# Designing a minibinder for a Cellulomonas phosphatase

The target was a protein serine/threonine phosphatase from Cellulomonas.

Target sequence: MVAGVRLRSGAATDQAGRETNEDTAWASDGLFLVADGMGGHEAGEVASRLAVEVLVERLTGTLPTMDTVTRVVREAHRQVRALPVEGQRRPGTTLTGVVVTEHAGEACWLVLNVGDSRTYRMAGGILEQLTRDHSEVAELVEQGVLAAADAARHPRRHVVTRVLGGGASRVDPELRMFPVSRGDRMVVCSDGLTEVLPDARVQAVLRAERHPRAAAERLVREALGAGAQDNVTVVVVDAVAVTRELGAPEAPDVAR

Starting binder: MTAEQLRNGGVYYKAANPEERAYVESEYEKIKAQLKAYGLDDYEAVLEELPNDILRLTVVPKS

Computed backbone of the complex, before any changes:
Amino acid sequence: MVAGVRLRSGAATDQAGRETNEDTAWASDGLFLVADGMGGHEAGEVASRLAVEVLVERLTGTLPTMDTVTRVVREAHRQVRALPVEGQRRPGTTLTGVVVTEHAGEACWLVLNVGDSRTYRMAGGILEQLTRDHSEVAELVEQGVLAAADAARHPRRHVVTRVLGGGASRVDPELRMFPVSRGDRMVVCSDGLTEVLPDARVQAVLRAERHPRAAAERLVREALGAGAQDNVTVVVVDAVAVTRELGAPEAPDVAR
Amino acid sequence: MTAEQLRNGGVYYKAANPEERAYVESEYEKIKAQLKAYGLDDYEAVLEELPNDILRLTVVPKS
């Protein structure tokens, strides 16, 4: 139970066609995170691990506000940025996921994102990407310069525009917060999944696999079967039950 | 986010720059279009600016 929510989760990861796995995942204590490390020769593994460790250390056992999460992510950025640099390779990492918190007496999903790893919600069998990709192609699509159908094969499809560490002096996460509903299934993943499986296929697997760990494992397996070359990491978490506080006013329901 | 989800407490966004604010504005337009497409004419989408670069998007009954 976290903030009155019973959670069930699982994670899976595979290095796929890389010599190391530079992804890091966490799925416990109301924190569900994926970081996709970069910098080569294990620098990315150190970066992704450090970013996740900072969030876990600072946020475990808390019910953070959006401001608190912003400050902790900025601290993670400073620590990753302080890692040793060999030549011109700067350690860096994406960071995405969800924190279970409380706002106005209600349990909430607080979603965070830096980079092109993604957090999704499936509710009523419908999968929706909640995070905005911080990538060059995503920005071109948002600007109307590139058709969405062309993004996956664009020559610069791997260019990330916001990361923790790297060369940027300051990085802020994008945050979104909303109430937890019973039956919510949150999915947190690195781009090794989404580069090879379309959202419709991810949705179909999530509909078919009731257990979060089985869902995560099957998604990784299918990504490998579809030819994934990059590290593949998936975290799945279900809100199994939600407890309302005694005496708290019920949120307005404008339609039944 | 869908209009149905936003009737249940809404969603808060932190949007610290013009690009992020434009994204939230596009989400707001999407919700208005959904209300129209689903025939929910007795509801409206509300985008409220709060302190500290926070925007709140809700769906509420028309007053």

Every structure and binding effect here was computed, from a prediction model's assessment of the interface, and none was measured.

## Design 1: V11T and Y12K

We began on the binder's first strand. V11 rested against the target's R176 and F178, while Y12 contacted target H103 and M177, hydrogen bonding to the former and pairing backbones with the latter. V11T with Y12K was predicted to diminish binding, so the starting design remained our baseline. No reliable pose emerged, but these more polar side chains may have weakened the strand's packing.

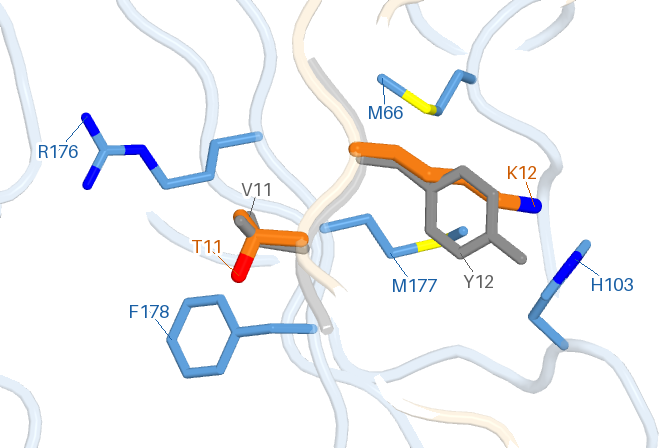
V11T and Y12K, overlaid on the baseline pose near target H103, R176, M177 and F178, with old side chains gray, new ones orange and target residues blue. In every panel, a dashed line is a polar contact in that particular model; the text goes by what most predictions agree on, which may be fewer bonds.

## Design 2: E20G and E27R

On the binder's second helix, E20 formed a salt bridge with target R162 and lay against E174, while E27 sat near the like-charged target E128. The calculation disfavored E20G with E27R. The pose was uncertain, though glycine would forfeit the salt bridge and could loosen the helix.

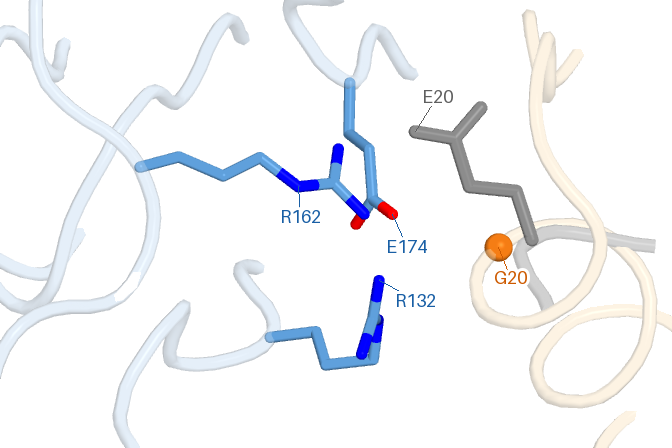
E20G with target R132, R162 and E174.

## Design 3: E27F and V59F

Here E27, the neighbor of target E128, became phenylalanine, as did V59, a third-strand binder residue without steady target contact. The predicted effect was strongly negative. The model could not place this binder with confidence, leaving the cause open.

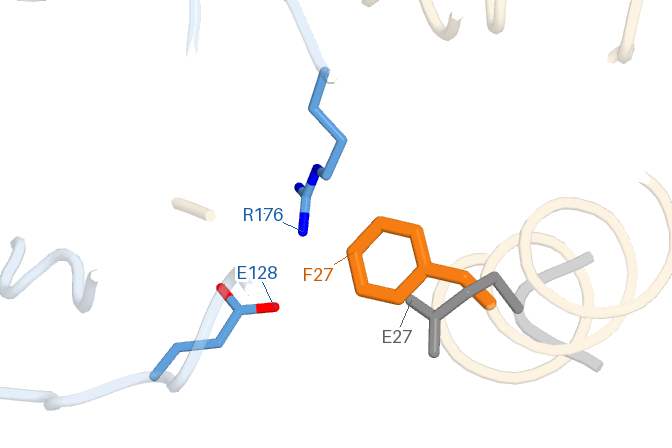
E27F with target E128 and R176.

## Design 4: E20D and Y23F

E20D shortened the acid that paired with target R162. Y23F removed the hydroxyl from a second-helix residue that leaned on target R132 and hydrogen bonded to R176. Together they were predicted to boost binding greatly, and this became the baseline.

D20 bridged to R132 as well as R162, though still beside target E174, and F23 stayed against R132. The binder's N17 also gained a hydrogen bond to target D172, and its E19 a salt bridge to R162. The shorter acid probably fitted the arginines better, although we could not separate the two replacements.

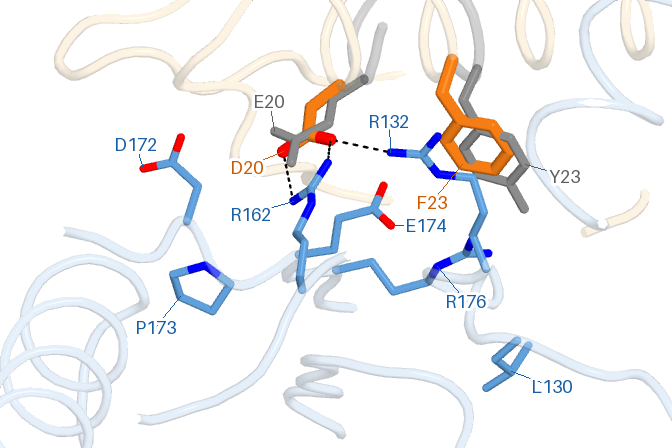
E20D and Y23F with target R132, R162, E174 and R176.

## Design 5: R7W and D20E

Next, the binder's D20, partner of target R132 and R162, returned to glutamate, and R7, which had no lasting contact from the first helix, became tryptophan. This was expected to be a much weaker binder. No dependable pose was found. Side-chain length at position 20 may have mattered, but so may the tryptophan.

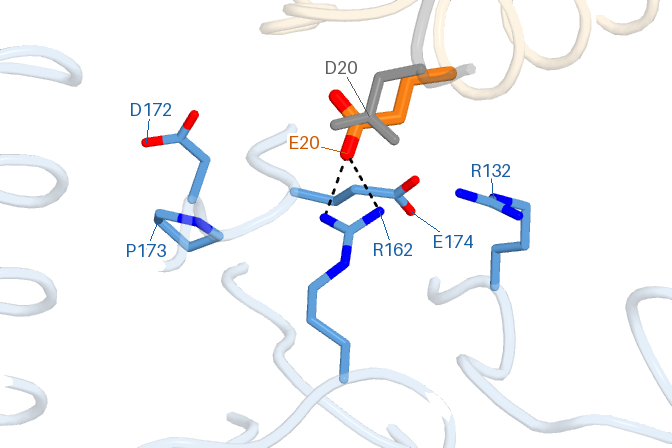
D20E with target R132, R162 and E174.

## Design 6: G9E and K14R

The binder's loop residue G9 only grazed target P179, while K14, on the first strand, lay against target L175 and paired with its backbone. G9E with K14R was predicted to be harmless but no improvement, so the baseline stood.

R14 kept the pairing and added a hydrogen bond to target T70, while E9 settled against target P179 and E106. Each also approached a like charge, R74 and E106 respectively, which perhaps canceled the gains.

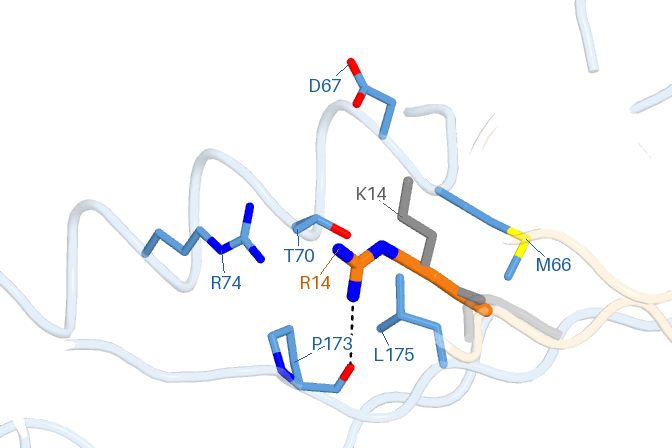
K14R with target T70, R74 and L175.

## Design 7: M1E and D20M

The binder's M1 touched target F178 and made a backbone hydrogen bond to E128, while D20 held target R132 and R162. M1E with D20M was predicted to be very harmful.

E1 found a salt bridge to target R176 but sat near the acidic E128. M20 merely rested on target E174, and binder N17 lost its bond to D172. Leaving the arginines without D20's charge was a plausible cost.

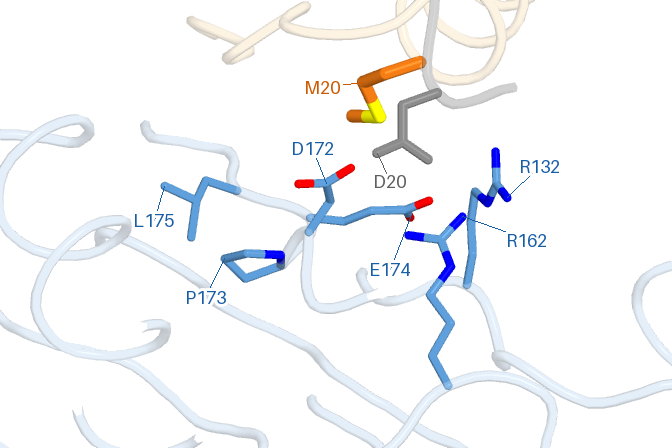
D20M with target R132, R162, D172 and E174.

## Design 8: Y12H and Y13S

Back on the binder's first strand, Y12 lay against target H103 and M177, and Y13 against R176. Y12H with Y13S was strongly disfavored by the calculation. Without a trustworthy pose, we could only suspect that smaller side chains covered this surface poorly.

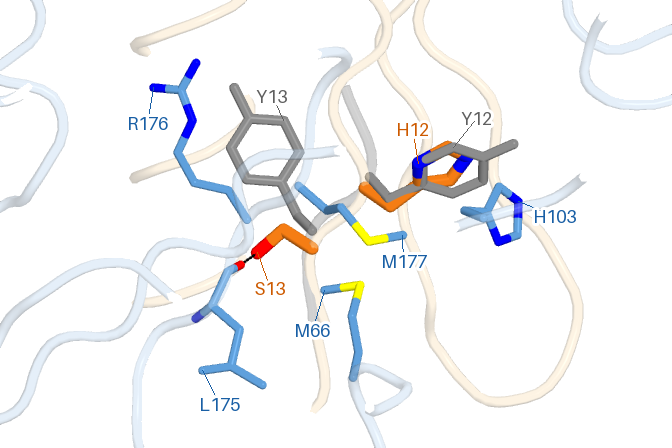
Y12H and Y13S with target H103, R176 and M177.

## Design 9: G9V and N17E

Both replacements fell in binder loops, where G9 brushed target P179 and N17 hydrogen bonded to target D172. Their predicted effect was negative.

V9 made no steady contact, and E17 put an acid beside D172, suggesting repulsion in place of a hydrogen bond. The binder shifted, gaining a salt bridge from E27 to target R176 but losing the one from E19 to R132.

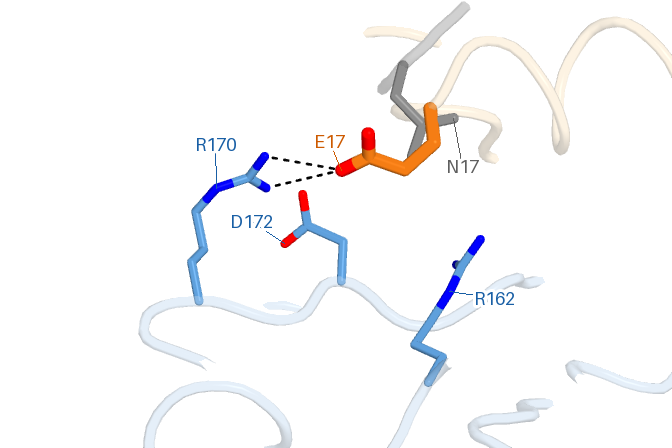
N17E with target R162, R170 and D172.

## Design 10: N17Q and D20T

N17Q lengthened the amide that bonded to target D172, and D20T removed the acid facing target R132 and R162. The pair was predicted to diminish binding sharply.

Q17 still bonded to D172, and T20 hydrogen bonded to target E174. However, position 20's salt bridges vanished, as did the one from binder E19 to R132, so lost charge pairing seemed the likelier explanation.

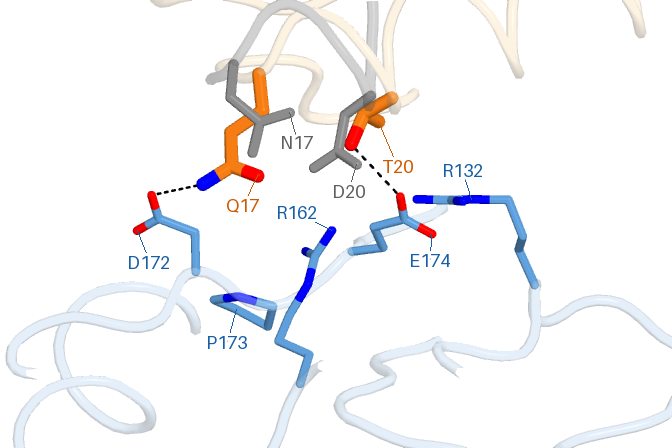
N17Q and D20T with target R132, R162, D172 and E174.

## Design 11: Y13K and E19M

The binder's Y13 rested on target R176. E19, on its second helix, formed salt bridges with target R132 and R162, close to the acidic E139 and E142. With Y13K and E19M, we expected a far weaker binder from the calculation. Its pose was unresolved, but lysine would bring positive charge toward R176, and methionine cannot form salt bridges.

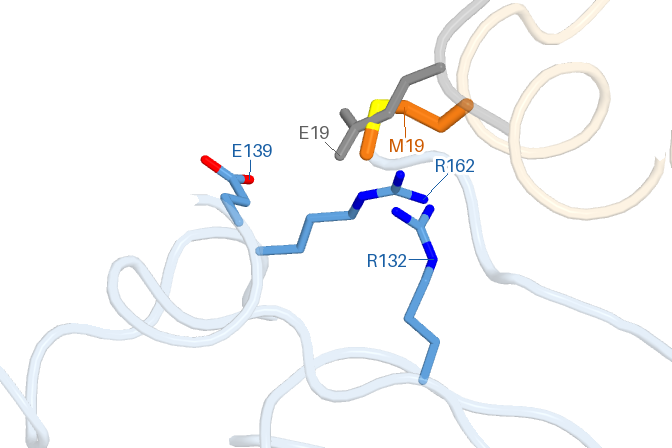
E19M, overlaid on the baseline pose, with target R132, E139 and R162.

## Design 12: Q5Y and Y13Q

Q5, on the binder's first helix, skimmed target R121 and E128, while Y13 lay on R176. Q5Y with Y13Q was predicted to be harmful.

Y5 found no steady partner. Q13 still touched R176, but binder E19 lost hold of target R132. An aromatic ring may suit the arginine's flat end better than an amide does.

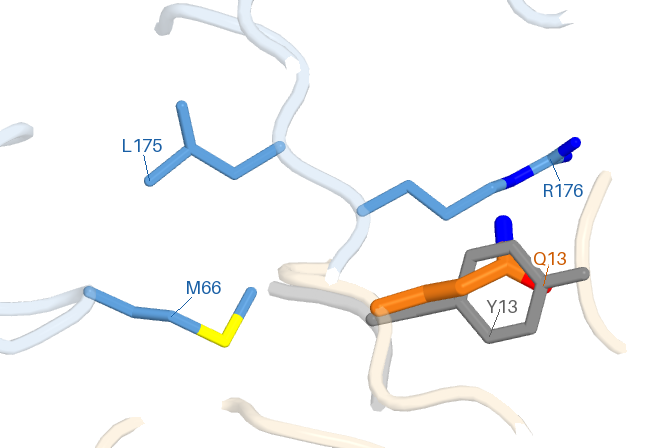
Y13Q with target L175 and R176.

## Design 13: G9I and Y12L

G9I enlarged the binder residue just touching target P179. Y12L replaced the ring that contacted target M177 and hydrogen bonded to H103. The calculation heavily disfavored this design.

L12 kept the backbone pairing and touched target M66, H103, M177 and V254, but the bond to H103 was gone. I9 had no stable contact, the pose moved, and binder M1 lost its bond to target E128. Extra nonpolar contact apparently could not compensate.

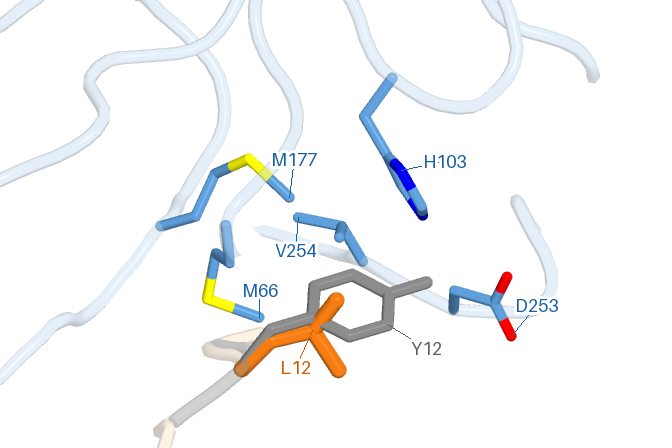
Y12L with target M66, H103, M177 and V254.

## Design 14: K14N and E25R

The binder's K14 touched target L175 and paired with its backbone, while E25, on the second helix, had no steady target contact. K14N with E25R was predicted to be helpful and became the baseline.

N14 preserved the pairing, added hydrogen bonds to the backbone of target P173 and L175, and nestled against E174. A short amide seemed well suited to this exposed backbone. R25 still made no steady contact, though an indirect contribution remained possible.

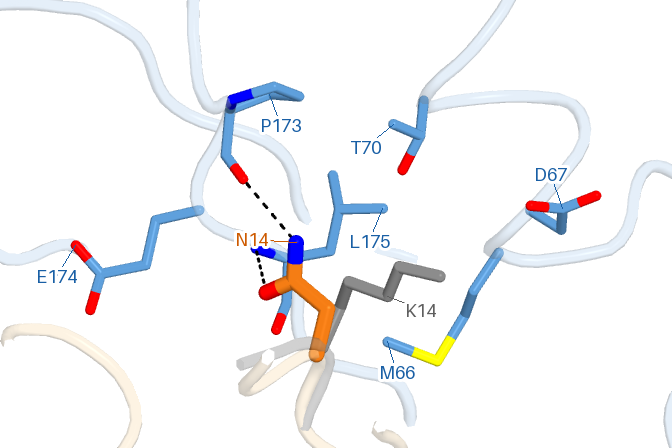
K14N with target P173, E174 and L175.

## Design 15: G10T and D20N

The binder's loop residue G10 lightly touched target M177, F178 and P179, and D20 paired with target R132 and R162. G10T with D20N was predicted to diminish binding, so we kept the baseline.

T10 remained peripheral. N20 hydrogen bonded to R162 and the target's P173 backbone, but the pose shifted, and binder Y12 lost its bond to target H103. A neutral amide was probably an incomplete substitute for the charged aspartate.

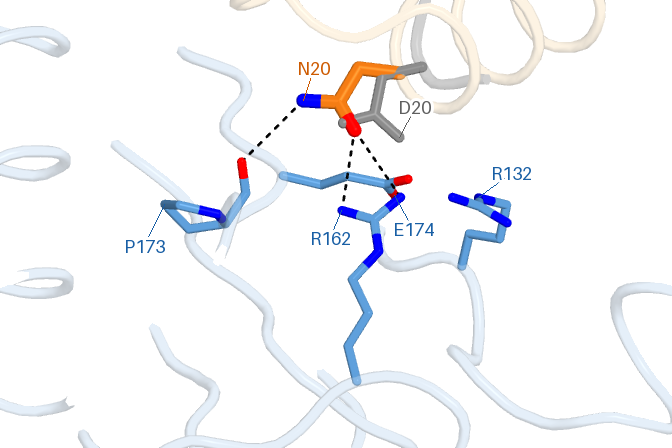
D20N with target R132, R162, P173 and E174.

## What this target wanted

The best was design 14, carrying K14N, E20D, Y23F and E25R. It was expected to be a much stronger binder than the start, and its interface was predicted with confidence.

Final binder: MTAEQLRNGGVYYNAANPEDRAFVRSEYEKIKAQLKAYGLDDYEAVLEELPNDILRLTVVPKS

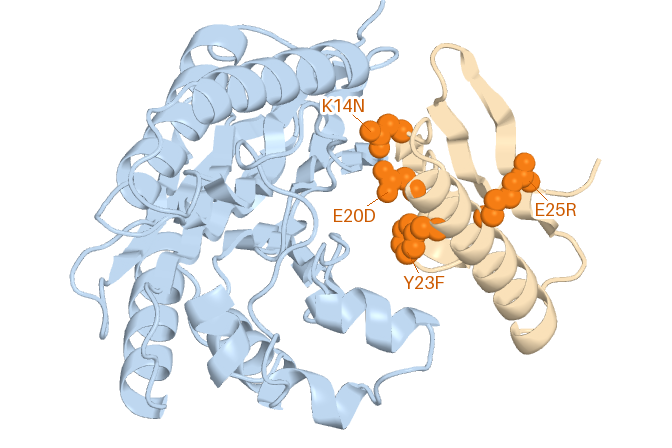
The final complex, with the target pale blue, the binder pale orange and the changed side chains as orange spheres.

Because replacements came in pairs, individual preferences remained inferences. The predictions favored a binder strand paired with the target's backbone at L175 and M177. Along it, they favored V11 and an aromatic Y13 against target R176, Y12 for packing and hydrogen bonding at target H103, and a short amide at 14 to reach the target's backbone. In the following loop, a neutral amide at 17 suited target D172.

On the binder's second helix, they favored acids at 19 and 20 facing target R132 and R162, particularly aspartate at 20, with F23 resting on R132. At the edges, binder M1 bonded to target E128, and I54 touched target M66.

The calculations argued against lengthening or neutralizing binder D20, giving up the tyrosines at 12 and 13, or placing an acid beside target D172. They also offered little reward for added contacts that brought like charges together or displaced the established pose.